# Tuning a minibinder against an NADPH-dependent FMN reductase

The starting design is a 91-residue minibinder that rests a loop and parts of three helices against an NADPH-dependent FMN reductase from Syntrophobacterales. Every structure and binding outcome here is a computer prediction, with nothing measured in the lab.

Target sequence: MKVVALLSSPRQNGNSASLARRAVDVLNRNGCVVEVFALNQLSFKGCQACMACKTKMDRCAVDDGLTPVLESVRNAEGLIVATPVYWYDICAQLKTFVDRCYSFLKPDYLTNPQPSRLGTGRKLLFILTQGAPQPIEVYPKYRDIFKWLGFSESRLVHAVGVRDLGDVDKREDLFSEVEKAALWLIGK

Starting binder: GLRERAREKAEEFDSEEEIVRYLREKSPSPIFDIAPASEEFYVDVLKKAINNDKLELEALKAGTKRSFGSEELAELYAAYWERAKRERKRR

The two are predicted to dock like this:
């Protein structure tokens, strides 16, 4: 099973990255090789509105640091995305990637009962971290977006009360939750 | 019923441009806010669907019901599509 993990946080050792790395570690220990991308370390831009992915080719025509990421995700049966909550939403790095995922939709997605070039049945693990204790609603719209793209089954790990670097380190409840979700991703 | 009303409403549109513009205004779904697609792009999608002899009514309804988030709008689209296909075949 091919799994890709997107570490979206600008903080390399932030709470969302730490949870994602635990998921990756669990998967590696279960014989699953995970391709990991730290998005903030790549140089890329958003969707350029060129429509080439609908009119000229079957993938995004923009050639930058997201090119290998998009190609890997296209072939992934499981996807892990990890982001902090910034301004009531996912961080900019992840949103930039999401915009480029328009390239995964077929030209006839409006009318096609299977709109994604990726098919269906792929799994998503969505890891969301925030400092404030009251969970903010972010996940449902991204669950729906990724469902359009072929990730028809998804799980959320929503970590609240983790703000500063290292805050998640003592949260065994969150690490246990993410380990269970990682096993679910690979059918265990 | 819904199908009959959809067929009556579909007669109000004289072109793919008119019905696509209407659907973009009325759809409760954000499908028409998926940047960067324009009105022209969606008009082309409909024109291609009209000329696709392999496209079945139930498949079209399933796709458009999901896309519009509205069975009423999906029936309207299908009614226009059916009419346009009949008119194409007479040519």
């Amino acid at each position: 099973m091919k799994v890709v993990a997107l570490l979206s946080s600008p903080r390399q050792n932030g709470n969302s990255a730490s949870l994602a790395r635990r998921a990756v570690d669990v998967l590696n220990r279960n014989g699953c090789v995970v391709e990991v991308f730290a998005l903030n370390q790549l140089s890329f831009k958003g969707c350029q509105a060129c429509m080439a992915c609908k009119t000229k080719m079957d993938r995004c025509a923009v050639d930058d640091g997201l090119t290998p990421v998009l190609e890997s995700v296209r072939n992934a049966e499981g996807l892990i995305v990890a982001t902090p909550v910034y301004w009531y939403d996912i961080c900019a790095q992840l949103k930039t990637f999401v915009d480029r995922c328009y390239s995964f939709l077929k030209p006839d997605y409006l009318t096609n009962p299977q709109p994604s070039r990726l098919g269906t049945g792929r799994k998503l693990l969505f890891i969301l971290t925030q400092g404030a204790p009251q969970p903010i609603e972010v996940y449902p719209k991204y669950r729906d977006i990724f469902k359009w793209l072929g990730f028809s089954e998804s799980r959320l790990v929503h970590a609240v009360g983790v703000r500063d670097l290292g805050d998640v380190d003592k949260r065994e409840d969150l690490f246990s939750e993410v380990e269970k979700a990682a096993l679910w991703l690979i059918g265990k | 019923g819904l199908r009959e009303r959809a067929r009556e409403k579909a007669e109000e549109f004289d072109s793919e441009e008119e019905i696509v513009r209407y659907l973009r205004e009325k759809s409760p779904s954000p499908i028409f806010d998926i940047a960067p697609a324009s009105e022209e792009f969606y008009v082309d999608v409909l024109k291609k669907a009209i000329n696709n002899d392999k496209l079945e009514l139930e498949a079209l309804k399933a796709g458009t019901k999901r896309s519009f988030g509205s069975e009423e709008l999906a029936e309207l689209y299908a009614a226009y599509w059916e009419r346009a296909k009949r008119e194409r075949k007479r040519r």

Much of the site is a target loop running from Pro107 to Pro115. The binder surrounds that loop's Leu110 with Phe32, Tyr42, Ser67, Phe68 and Tyr77, while its fourth helix hydrogen-bonds to the loop's backbone. The binder's own loop reaches the target's Trp148 through Ile31, and a patch around the target's Met51 and Tyr102 through Pro36. Each mutant is made from the best design so far, the incumbent, and compared with it.

Mutant 1. Binder Ala35, in the loop, grazes target Tyr102. Does Ala35 to Pro improve on the incumbent? Prediction: no, binding declines. The model finds no reliable placement for the mutant. Proline restricts the backbone and removes its amide hydrogen, which may not suit this loop.

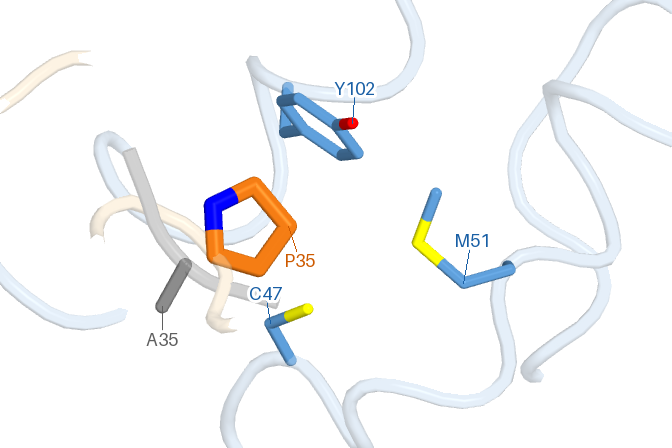
Ala35 to Pro near target Cys47, Met51 and Tyr102, with the old side chain gray, the new one orange and target residues blue. Here and below, any dashes link polar atoms that lie close in one sampled model; the text goes by what most predictions agree on, which may be fewer bonds.

Mutant 2. In binder helix 4, Arg66 hydrogen-bonds to the target backbone at Asn112 and Pro113 and lies against Pro115 and Trp148. Its neighbour Ser67 touches target Leu110 and hydrogen-bonds to its backbone. What's the verdict on Arg66 to Ser with Ser67 to Leu? Prediction: unfavourable, with much weaker binding. The pose becomes uncertain. Serine lacks arginine's reach and leucine has no hydroxyl, so both sets of hydrogen bonds are probably lost.

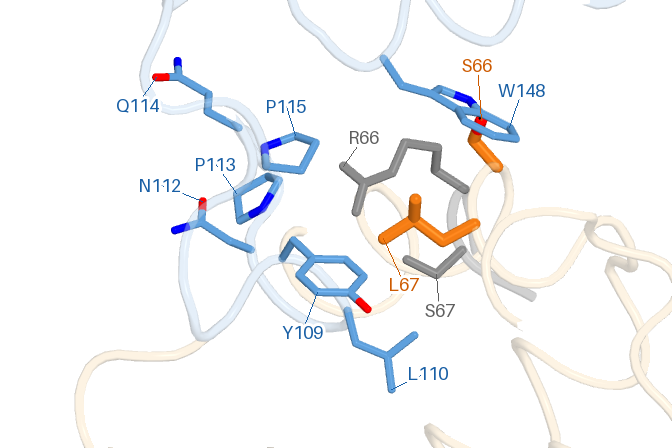
Arg66 to Ser and Ser67 to Leu, with target Leu110, Asn112, Pro113, Pro115 and Trp148.

Mutant 3. Binder Ala59, in helix 4, sits against target Pro113. How should we characterise Ala59 to Phe? Prediction: unfavourable, as binding suffers badly. No convincing complex emerges, perhaps because a phenyl ring cannot fit where a methyl group does.

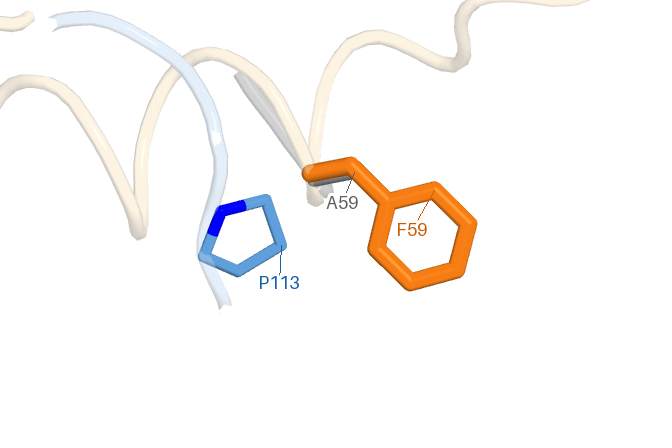
Ala59 to Phe beside target Pro113, overlaid on the incumbent's pose.

Mutant 4. Binder Ala62, in helix 4, brushes target Pro113, much as binder Ala35 brushes target Tyr102. What happens if we combine Ala35 to Pro with Ala62 to Glu? Prediction: binding gets much weaker. Proline is already unfavourable alone, and without a dependable pose, the contacts cannot explain the larger drop.

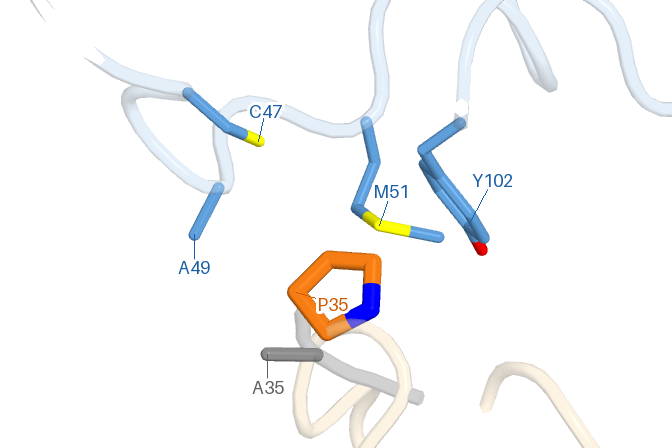
The pair's Ala35 to Pro mutation, with target Cys47, Ala49, Met51 and Tyr102.

Mutant 5. Binder Thr64, in helix 4, rests on target Thr111. How does Thr64 to Trp rate? Prediction: harmful to binding, most likely. The model cannot place this mutant with confidence. The broad indole ring may be a poor match for a small, polar neighbour.

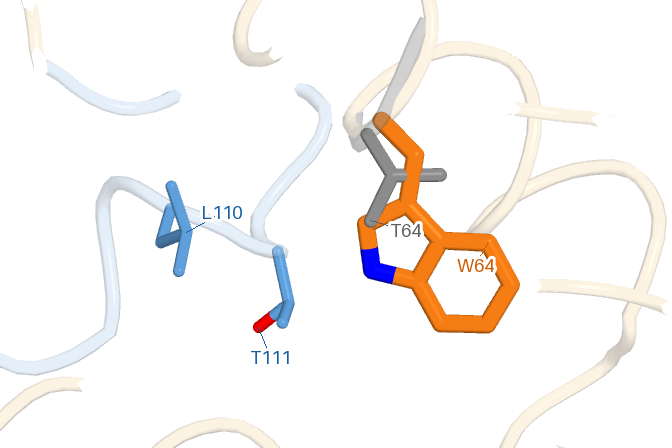
Thr64 to Trp, with target Leu110 and Thr111.

Mutant 6. Binder Ser67 hydrogen-bonds to the backbone of target Leu110. Would Ser67 to Phe be a gain or a loss? Prediction: a loss for binding. The binding mode is unresolved. With binder Arg66 untouched, this suggests that the serine matters in itself, through its hydroxyl, its small size or both.

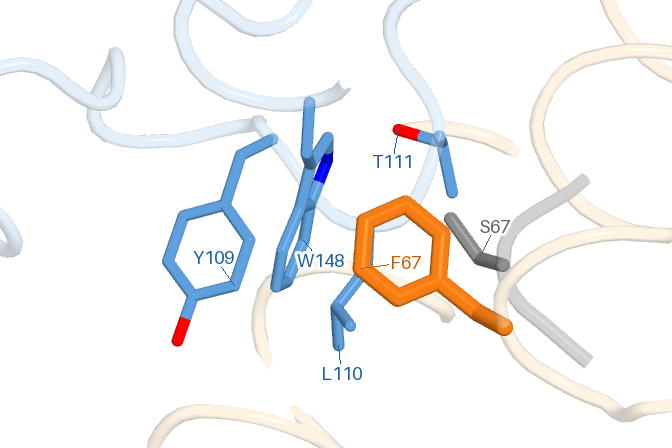
Ser67 to Phe, with target Tyr109, Leu110, Thr111 and Trp148.

Mutant 7. Back at the binder's contact with target Pro113, does Ala59 to Val improve on the incumbent? Prediction: no, binding declines sharply. Again no trustworthy pose appears. Valine is only modestly larger, though also less comfortable in a helix. Together with the phenylalanine result, this points to a tight space.

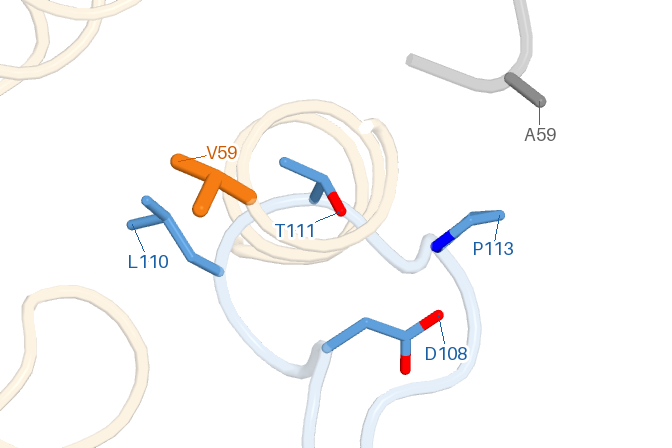
Ala59 to Val overlaid on the incumbent's pose, with target Asp108, Leu110, Thr111 and Pro113.

Mutant 8. Binder Ala37, in the loop, makes only glancing contact with target Met51, Tyr102 and Tyr109. What's the verdict on Ala37 to Leu? Prediction: unfavourable, with far weaker binding. The model settles on no clear arrangement. Light contact need not mean spare room, and leucine may crowd these neighbours.

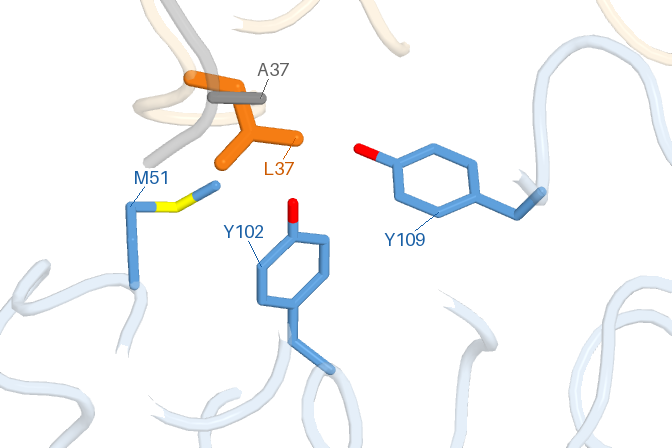
Ala37 to Leu overlaid on the incumbent's pose, with target Met51, Tyr102 and Tyr109.

Mutant 9. At that same lightly touching binder position, how should we characterise Ala37 to Gly? Prediction: unfavourable, as binding suffers greatly. The placement is again doubtful. Glycine removes the methyl group and loosens the backbone, so alanine may offer a useful balance of compactness and stiffness.

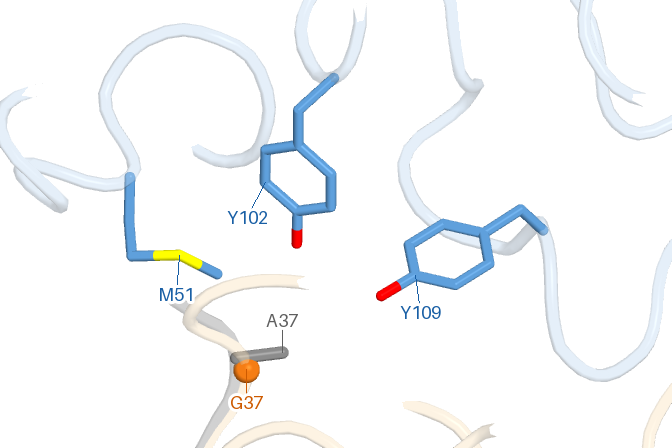
Ala37 to Gly, with target Met51, Tyr102 and Tyr109.

Mutant 10. Next to Ala37 in the binder loop, Pro36 nestles against target Cys47, Ala49, Met51 and Tyr102. What happens with Pro36 to Gln plus Ala37 to Leu? Prediction: binding gets far weaker. There is no reliable complex to inspect. Flexible, polar glutamine may suit this largely nonpolar patch poorly, but the leucine alone could account for the loss.

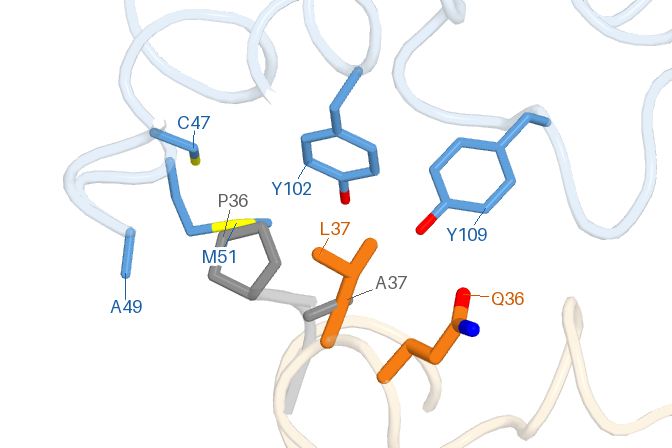
Pro36 to Gln and Ala37 to Leu overlaid on the incumbent's pose, with target Cys47, Ala49, Met51, Tyr102 and Tyr109.

Mutant 11. Phe32 in the binder loop presses against target Leu110, while binder Ala62 skims target Pro113. How does Phe32 to Val with Ala62 to Gly rate? Prediction: very harmful to binding, most likely. The pose is uncertain. Valine may leave Leu110 less covered and glycine may destabilise helix 4, but their effects cannot be separated.

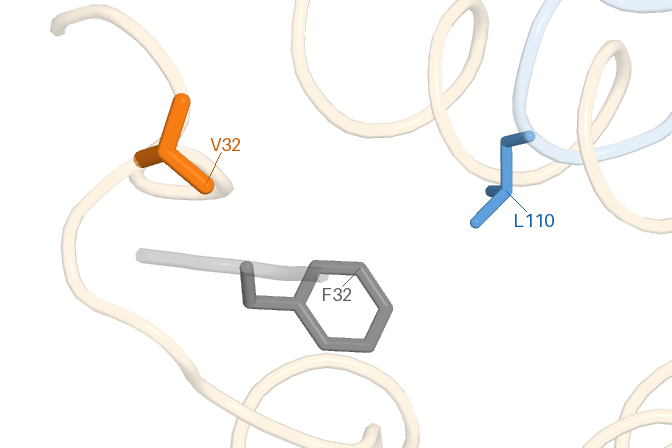
The pair's Phe32 to Val mutation beside target Leu110, overlaid on the incumbent's pose.

Mutant 12. Binder Gly63, in helix 4, lies just within reach of target Leu110, Thr111, Asn112 and Pro113. Would Gly63 to Trp be a gain or a loss? Prediction: a large loss for binding. The model offers no firm placement. Having no side chain here probably lets the helix approach the target loop closely.

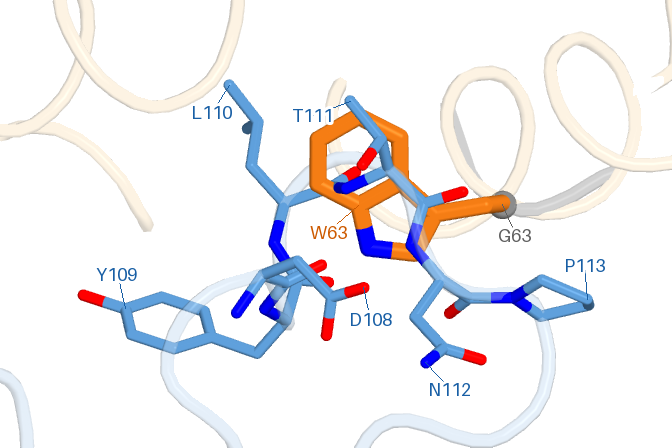
Gly63 to Trp overlaid on the incumbent's pose, with target Asp108 through Pro113.

Mutant 13. Binder Phe41, in helix 3, leans on target Met51, Lys54 and Tyr109. Does Phe41 to Tyr improve on the incumbent, still the starting design? Prediction: yes, binding improves. The ring keeps its contacts with Met51 and Lys54, gives up Tyr109 and gains a hydrogen bond to the backbone of target Pro107. The added hydroxyl plausibly anchors a ring that already fits. Elsewhere, binder Leu46 now meets target Leu110, and binder Tyr77 leaves target Thr111. This mutant becomes the incumbent.

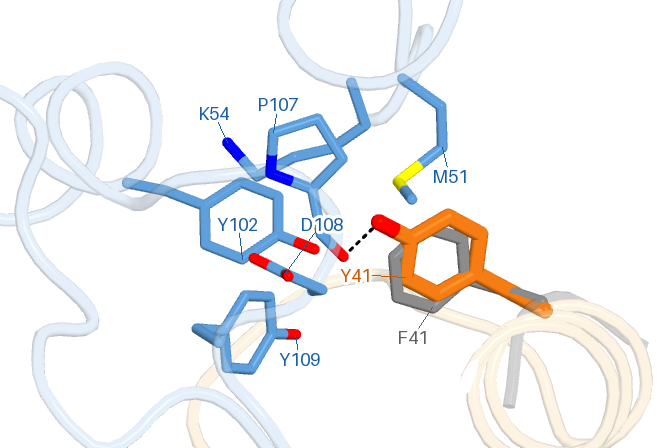
Phe41 to Tyr, with target Met51, Lys54, Pro107 and Tyr109.

Mutant 14. In the new incumbent, binder Ala35 rests against target Tyr102, and binder Ala62 still only skims target Pro113. What's the verdict on Ala35 to Leu with Ala62 to Glu? Prediction: favourable, and binding improves greatly. Leu35 contacts target Tyr102 and Tyr109, while Glu62 lies against Pro113. Leucine's nonpolar branches and glutamate's methylene groups probably bury more of these rings, though neither mutation can take sole credit. Both carry forward alongside Tyr41.

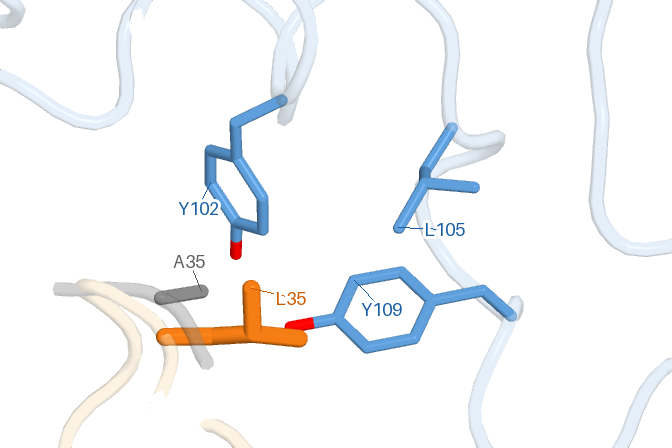
The pair's Ala35 to Leu mutation, with target Tyr102, Leu105 and Tyr109.

Mutant 15. Binder Tyr42, in helix 3, hydrogen-bonds to target Tyr109 and touches both it and Leu110. How should we characterise Tyr42 to Glu? Prediction: neutral, with binding roughly unaltered. Glutamate keeps only the Leu110 contact. Binder Val45 picks up target Leu110 as binder Phe68 loses it, and binder Tyr77 regains target Thr111. These shifts may offset the missing ring and hydrogen bond. The incumbent stays, with Tyr42.

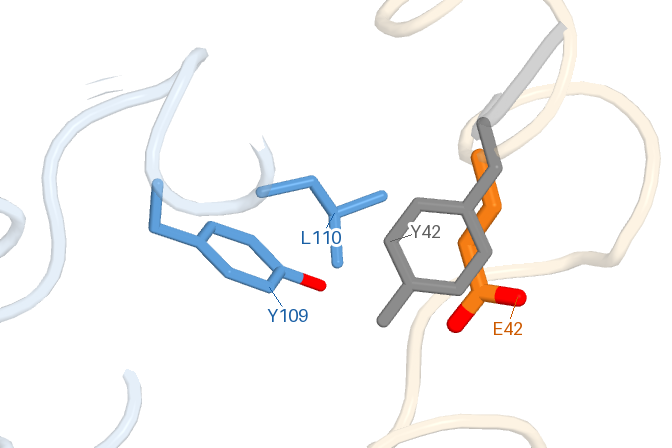
Tyr42 to Glu, with target Tyr109 and Leu110.

Mutant 16. Binder Thr64 still sits on target Thr111. What happens if we go with Thr64 to Leu? Prediction: binding gets much weaker. Leucine also touches Thr111, so the contacts do not explain the drop. Since tryptophan loses ground too, this position may prefer something small and polar.

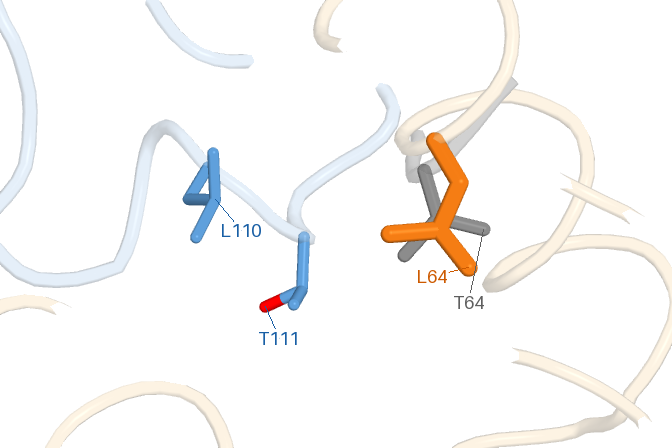
Thr64 to Leu, with target Leu110 and Thr111.

Mutant 17. The binder's Ala49, in helix 3, grazes target Thr111, and its Glu62 lies against target Pro113. How does Ala49 to Pro with Glu62 to Asp rate? Prediction: very harmful to binding, most likely. No dependable pose emerges. Proline may disrupt the helix and the shorter aspartate may fall short of Pro113, so either or both could be responsible.

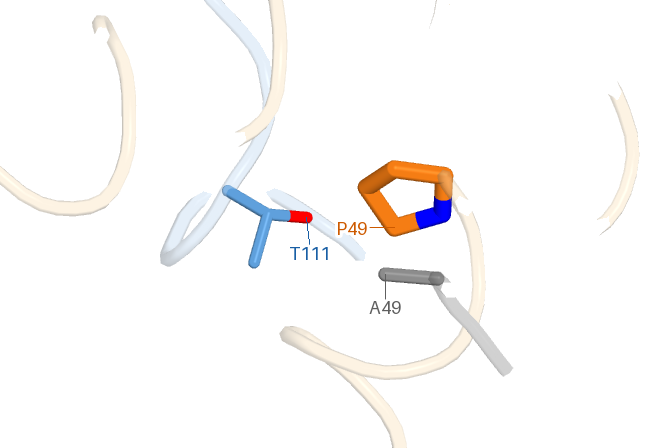
The pair's Ala49 to Pro mutation beside target Thr111, overlaid on the incumbent's pose.

The best design overall is mutant 14, carrying Ala35 to Leu, Phe41 to Tyr and Ala62 to Glu. It is predicted to bind far better than the start, with a confidently modelled interface.

Final binder: GLRERAREKAEEFDSEEEIVRYLREKSPSPIFDILPASEEYYVDVLKKAINNDKLELEALKEGTKRSFGSEELAELYAAYWERAKRERKRR

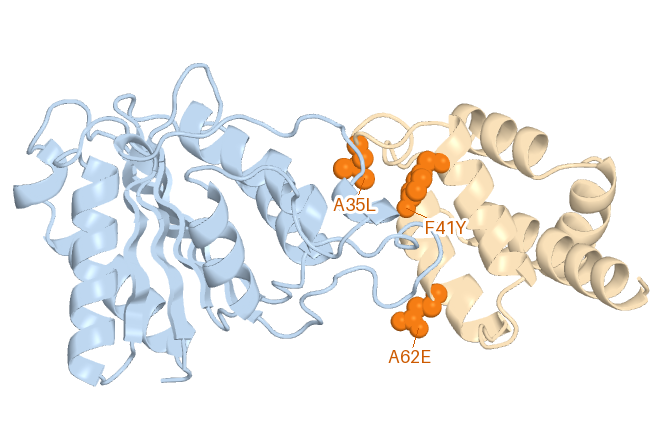
The final complex, with the target pale blue, the binder pale orange and the changed side chains Leu35, Tyr41 and Glu62 as orange spheres.

What does this target want from a binder? The predictions favour nonpolar cover for its Leu110, supplied by binder Ile31, Phe32, Leu46 and Phe68. Binder position 42 joins in, but accepts either tyrosine or glutamate. They also favour side chains that hydrogen-bond to the target loop's backbone, as binder Tyr41, Arg66 and Ser67 do. Around target Tyr102, the preferred design uses nonpolar Leu35 and Pro36, and against target Pro113 it places the long side chain of Glu62. The evidence for Leu35 and Glu62 comes as a pair.

Where the partners approach closely, the predictions favour keeping the binder's small residues: Ala37, Ala59, Gly63, Thr64 and Ser67. They argue against added bulk at those positions, against glycine at 37 and against proline at 35.